# Side-chain replacements in a minibinder against a DUF309 protein

The binding site on this DUF309 domain-containing protein from Geminocystaceae poses a mixed chemical problem. Its helices expose aliphatic and aromatic side chains among charges of both signs, so a binder has to cover nonpolar surface while giving nearby charged groups a partner or access to water.

Target sequence: MTKLTQGIKQLNQKEFYACHDTLEEIWMEAPETEKKFYQGILQIAVGCYHLSNNNWRGAVILLGEGIYKLTEFEPTYYNLDILSFTNASHALLVALQNIDPNKTKELYQELLEEKAEVRFPQLYPINK

Starting minibinder, 87 residues: GYSEREEALIEAMRRFLRLIAAGDDERADRAQQEAIEALGEAHGVTDEEREEYSRDPAALFAAVREKLGEEMADELFEPLHLRERYR

Structure prediction before any mutation:
Amino acid sequence: MTKLTQGIKQLNQKEFYACHDTLEEIWMEAPETEKKFYQGILQIAVGCYHLSNNNWRGAVILLGEGIYKLTEFEPTYYNLDILSFTNASHALLVALQNIDPNKTKELYQELLEEKAEVRFPQLYPINK
Amino acid sequence: GYSEREEALIEAMRRFLRLIAAGDDERADRAQQEAIEALGEAHGVTDEEREEYSRDPAALFAAVREKLGEEMADELFEPLHLRERYR
């Protein structure tokens, strides 16, 4: 399993802290032309981490910046469905922007229980 | 480079993002208002924009990226990314 595949698996399993560590290692050694790609995924993962820790500001800032960075890699990059990932991330960001920040923990719980109108962003290969 | 007022905005944003990384909501809220003030002094902010940036820190950050450039914006994020080195 490549480090990128490991980081994506960690993201999809909601192991956001571990995903951050894995993607940061990749980012540190990445060619300059690829750093933005890894940073974008990393920022969305850290946004979800802040969400899981009831840190509304961290969640909205990092989701927004991660989506911004990944725009140039849409719709696909490295055989990954980037557009679906950024669309889900944007839906989550909009949901967060439309709640009272003190409801952040409640939204996180609804996401875990799959009762929210939005879902955690998931990153999958195009050939699923 | 950056003007003197832009340097003050950079410092206000650094404080803001470090407080977010620390999870200090109360001090982060005050730092957000200080960053909005610094943005207004450097580049101007309408009353509508001030209210938007107060409600939406993602909009504030996007506005700062537009005024200061992507390279500076990436530098400002670093405390949020490198948790163990910037605690």

All structures and binding effects described here are computed predictions, not experimental findings. Each variant is built on and compared with the reference, the best design up to that point, beginning with the starting minibinder.

## F16H+R55K+D56Y

This combination is predicted to weaken binding greatly. Binder Phe16 rests against target Arg57 and Ile61, whereas histidine only grazes Arg57. Binder Tyr56 touches target Gln97 without aspartate's hydrogen bond, and position 55 stays marginal. Packing on target Val60 also disappears, but no single replacement can be blamed.

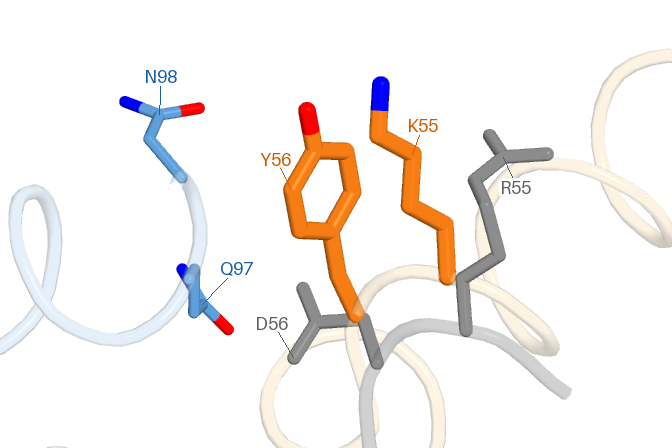
D56Y and R55K near target Gln97 and Asn98, with old side chains gray, new ones orange and target residues blue. These views use one predicted model apiece and draw its polar contacts as dashes; the discussion ignores those that don't recur across predictions.

## D25Q

The predicted effect of D25Q is negative. In helix 2, binder Asp25 lies at the fringe of target Arg57, while glutamine hydrogen-bonds to the backbone of target Asn54. Losing a negative charge near the arginine may cost more than that bond returns.

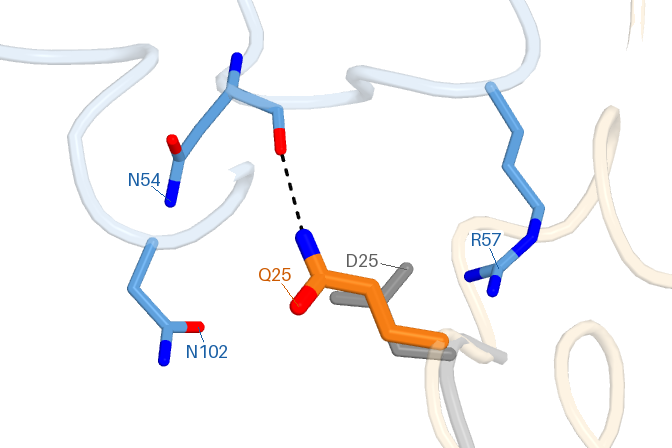
D25Q with target Asn54, Arg57 and Asn102.

## A58L+F61D+R65E

These helix 4 replacements rank far worse, and the complex cannot be placed reliably. In the reference, binder Ala58 meets target Val60, binder Phe61 covers target Ile61 and Glu65, and binder Arg65 pairs with that glutamate. Two new carboxylates facing it would plausibly be repelled, and leucine may add crowding.

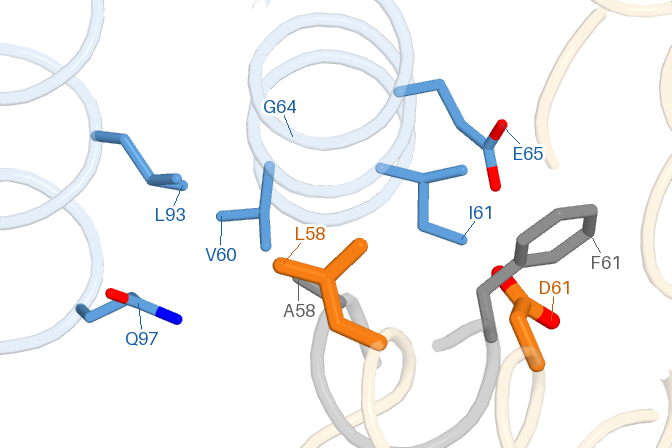
A58L and F61D with target Val60, Ile61, Gly64, Glu65, Leu93 and Gln97.

## D56P

D56P is predicted to be strongly deleterious and yields no dependable binding geometry. Binder Asp56, in the loop just before helix 4, hydrogen-bonds to target Gln97. Proline has no polar side-chain group and may also distort the entry into the helix.

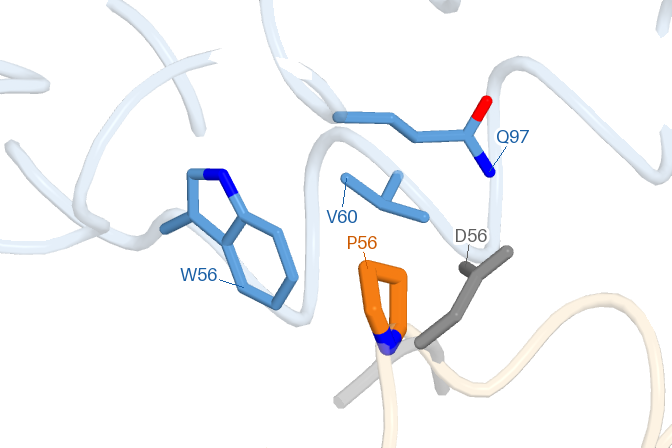
D56P with target Trp56, Val60 and Gln97.

## L80K

L80K is predicted to weaken binding. Binder Leu80 in helix 5 lies against target Leu62, but lysine finds no lasting partner, consistent with a charge being unsuited to this nonpolar patch. Elsewhere, like charges approach each other and binder Glu70 loses its salt bridge to target Lys36.

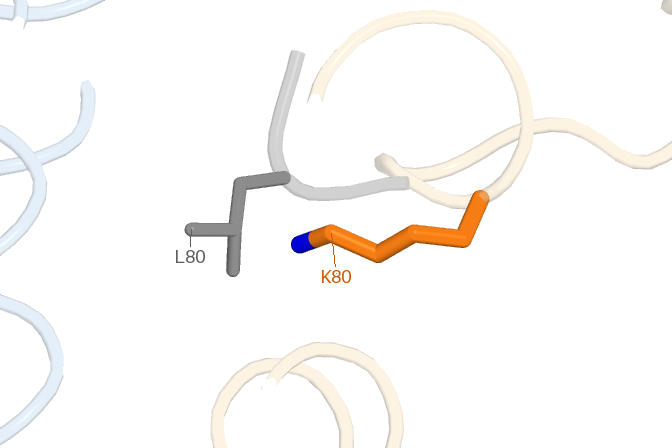
L80K, with the old binder superimposed on the new pose and no target residue close enough to draw.

## R65N+H81R+R83P

Together these replacements rank worse. Binder Asn65 offers target Glu65 a hydrogen bond in place of a salt bridge and no longer reaches target Tyr68. Binder position 81 remains peripheral, while Pro83 exchanges a salt bridge with target Asp21 for a backbone hydrogen bond to target Tyr17. This variant alone cannot separate their effects.

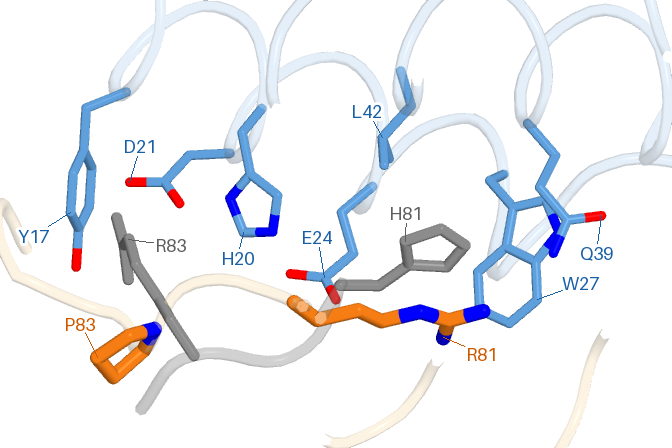
H81R and R83P with target Tyr17, His20, Asp21, Glu24, Trp27, Gln39 and Leu42.

## R83P

On its own, R83P is predicted to strengthen binding, and it becomes part of the reference. The binder's terminal loop gives up its ion pair with target Asp21 and sets the proline ring against target Tyr17. Nonpolar contact may be worth more here than an exposed salt bridge. The preceding loss therefore probably comes from R65N, H81R or both.

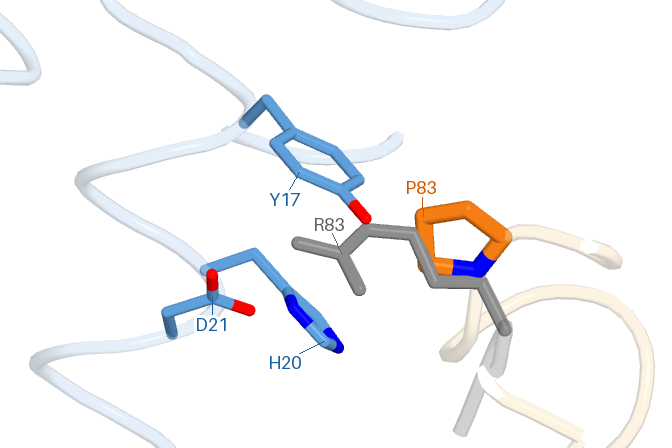
R83P with target Tyr17, His20 and Asp21.

## A58V

A58V ranks worse than the new reference. Valine still touches target Val60, but neighboring binder residues lose packing: Asp56 against target Gln97, and Pro57 against target Arg57 and Val60. The branched side chain seems to prop apart surfaces that a methyl group allows to meet.

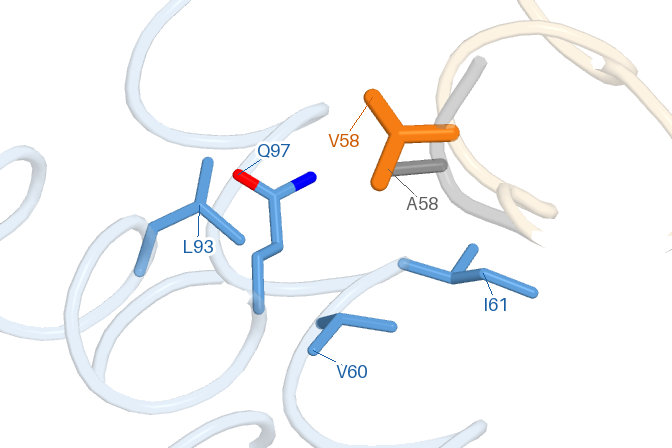
A58V with target Val60, Ile61, Leu93 and Gln97.

## P57I+L82R+Y86E

The predicted effect of this set is strongly negative, and no trustworthy pose emerges. In the reference, binder Pro57 nestles among target Trp56, Arg57, Val60 and Ile61, binder Leu82 contacts target His20, and binder Tyr86 has no stable partner. The proline's central location makes its loss a suspect, though it is not isolated here.

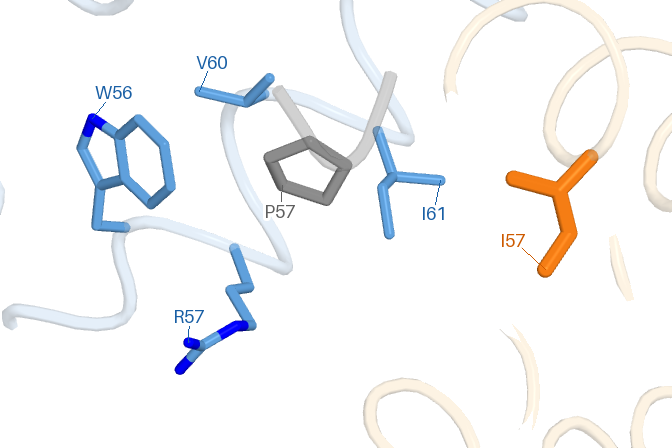
P57I, overlaid on the reference pose, with target Trp56, Arg57, Val60 and Ile61.

## F16W+P57I+R65M

This variant ranks far worse. Binder Ile57 retains proline's neighbors, but Trp16 loses contact with target Arg57, and binder Met65 keeps target Tyr68 without pairing with target Glu65. A new salt bridge from binder Asp25 to target Arg57 evidently fails to compensate for the combined changes.

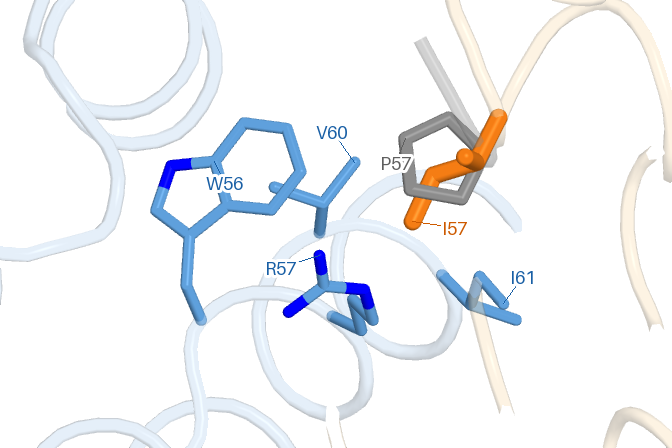
P57I with target Trp56, Arg57, Val60 and Ile61.

## R65A

R65A alone is predicted to weaken binding sharply, leaving the binder's placement uncertain. Alanine removes both the positive charge that meets target Glu65 and the long chain that lies along target Tyr68. Arginine probably suits this spot because it supplies both.

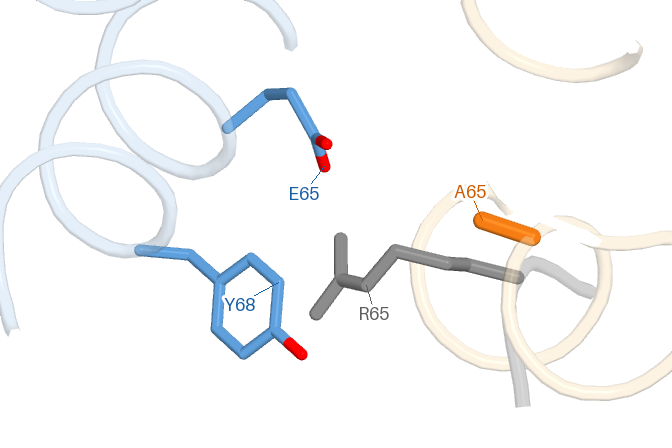
R65A with target Glu65 and Tyr68.

## D56E

D56E is predicted to be highly deleterious. Glutamate preserves the charge and still touches target Gln97, but the hydrogen bond is gone, and binder Pro57 and Ala58 each lose packing. Geometry appears to matter more than charge, and aspartate may also be better at capping the start of helix 4.

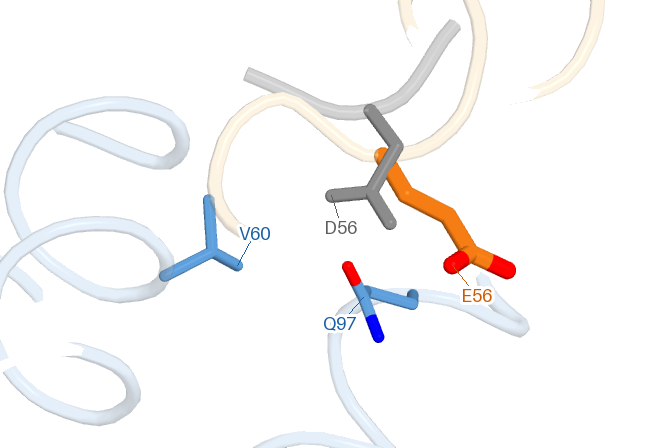
D56E with target Val60 and Gln97.

## R65P

R65P ranks far worse, with no convincing docked arrangement. Like alanine, proline cannot reproduce arginine's contacts with target Glu65 and Tyr68. It also lacks the amide hydrogen needed within a helix, so it may disrupt helix 4.

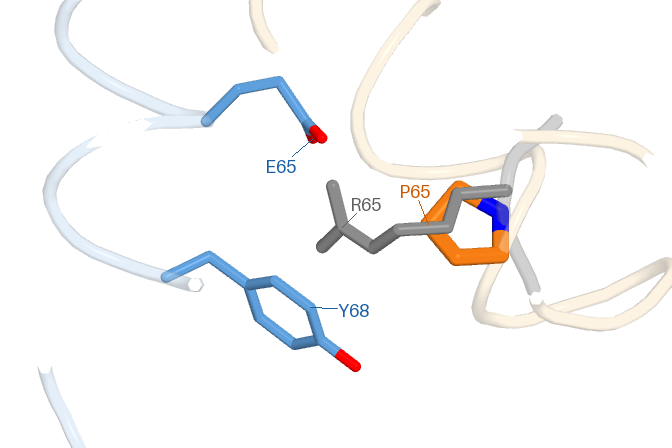
R65P, overlaid on the reference pose, with target Glu65 and Tyr68.

## P83V

For P83V the predicted effect is negative. Valine makes no persistent contact, and binder Glu84 takes over at target Tyr17 while binder Arg85 pairs with target Glu24. The loop apparently rearranges, and its new contacts do not make up for the proline.

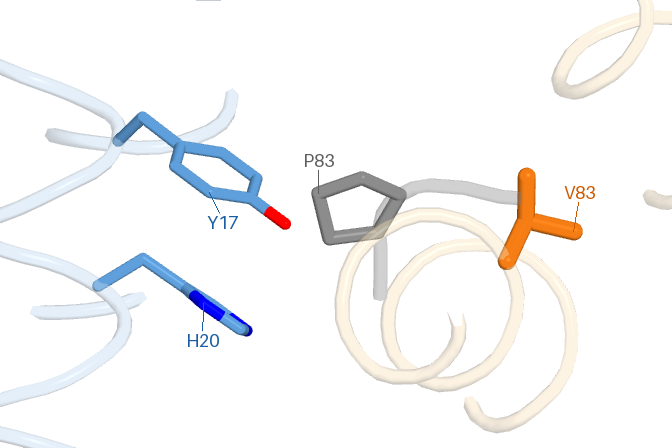
P83V with target Tyr17 and His20.

## R55K+D56S+E70V

These replacements are predicted to weaken binding substantially. Binder Ser56 keeps a hydrogen bond to target Gln97, and binder Lys55 remains peripheral. Binder Val70 loses glutamate's salt bridge to target Lys36 and hydrogen bond to target Tyr68. That is the most visible damage, although position 56 is sensitive and may contribute.

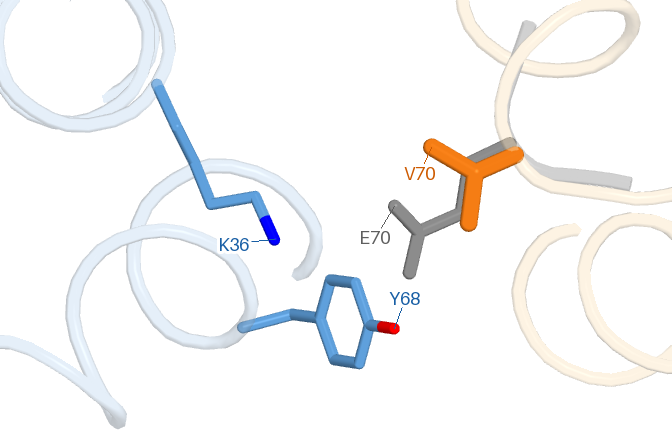
E70V with target Lys36 and Tyr68.

## F77L+L82H+Y86R

This combination is predicted to strengthen binding greatly, and all three replacements join R83P in the reference. Binder Leu77 in helix 5 touches target Leu62 and Glu65, as phenylalanine does. Binder His82 only brushes target His20, where leucine packs, and position 86 stays unengaged. Binder Pro83 gains contact with target Tyr49.

A smaller residue at 77 might let the helix and following loop settle closer. However, these contact changes hardly explain so large a gain, and none of the three can take individual credit.

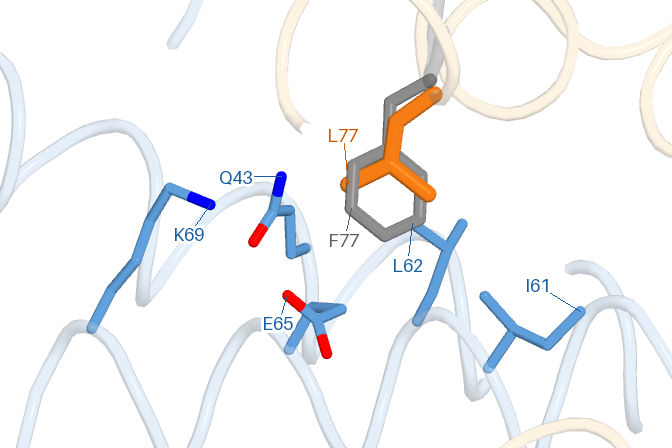
F77L with target Gln43, Ile61, Leu62, Glu65 and Lys69.

## A28T+Q32W+H81I

The set is predicted to be neutral, so the reference stands. Binder Thr28 stays against target Arg57, and binder Trp32 replaces a hydrogen bond to that arginine with packing. Binder Ile81 keeps the backbone bond to target His20 and contact with target Leu42, but exchanges target Gln43 for Leu62. Polar losses and nonpolar gains may roughly cancel.

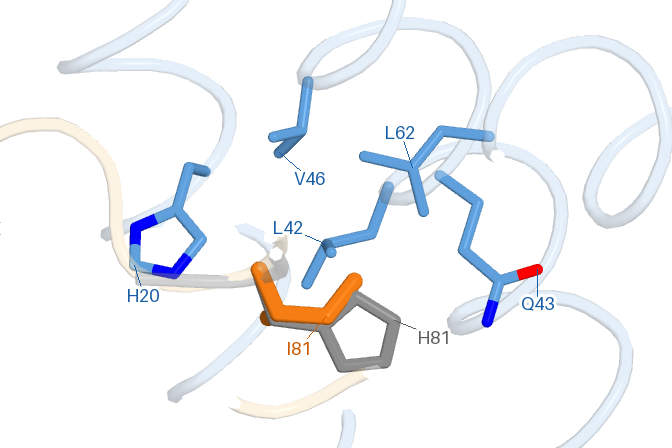
H81I with target His20, Leu42, Gln43, Val46 and Leu62.

## P83I

P83I ranks about level with the reference and is not retained. Proline here contacts target Tyr17, Val46 and Tyr49, while isoleucine keeps both tyrosines and swaps Val46 for His20. Staying against the aromatic rings may be what counts. Valine does not do so, though in a different binder background.

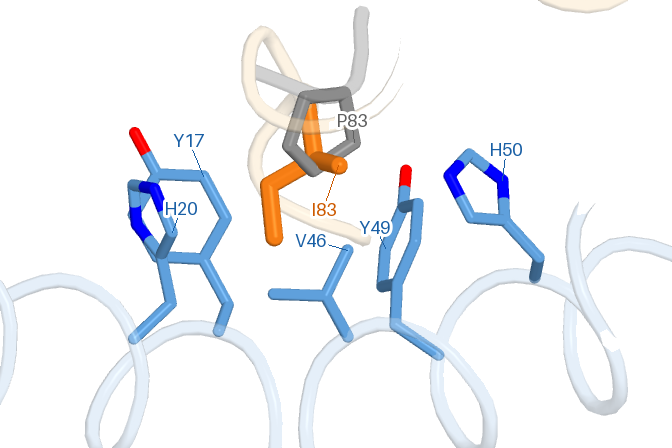
P83I with target Tyr17, His20, Val46, Tyr49 and His50.

## P57I

In isolation, P57I is predicted to be severely deleterious, and the binding mode becomes unresolved. Proline's compact ring fits among target Trp56, Arg57, Val60 and Ile61 and suits the first turn of helix 4. Every variant carrying this isoleucine ranks far worse, suggesting that hydrophobicity cannot substitute for that shape.

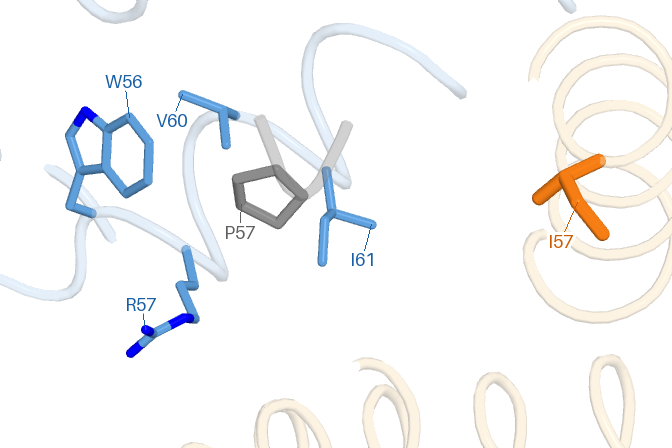
P57I, superimposed on the reference pose, with target Trp56, Arg57, Val60 and Ile61.

## F77L+L82H+R83P+Y86R

The best design of the series carries these four replacements. It ranks far better than the start, and its interface is predicted with confidence.

Final sequence: GYSEREEALIEAMRRFLRLIAAGDDERADRAQQEAIEALGEAHGVTDEEREEYSRDPAALFAAVREKLGEEMADELLEPLHHPERRR

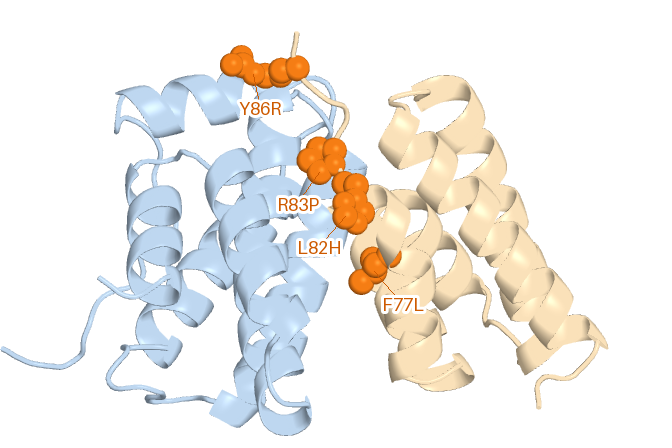
The final complex, with the target pale blue, the binder pale orange and side chains that differ from the start as orange spheres.

## What the predictions favor

The predictions favor a close fit at the start of binder helix 4: a short hydrogen-bonding Asp56 facing target Gln97, then compact Pro57 and small Ala58 against target Val60. Binder Arg65 supplies the charge and reach to engage target Glu65 and Tyr68. Single replacements support all four preferences.

Around them, the modelled interface matches target Arg57, Lys36 and Lys69 with binder Asp29, Glu70 and Asp74, while binder Phe16 and Phe61 add aromatic packing. These roles rest on contacts or combined replacements and are less certain. Toward the binder's C-terminus, the favored design puts Leu77 and Leu80 on target Leu62, and proline at 83 against target Tyr17 and Tyr49, where isoleucine does about as well.

The predictions argue against added bulk at binder positions 56 to 58, removal of the charge at 25 or 65, and lysine at 80. A new hydrogen bond or salt bridge does not by itself improve predicted binding, particularly when existing packing is lost alongside it.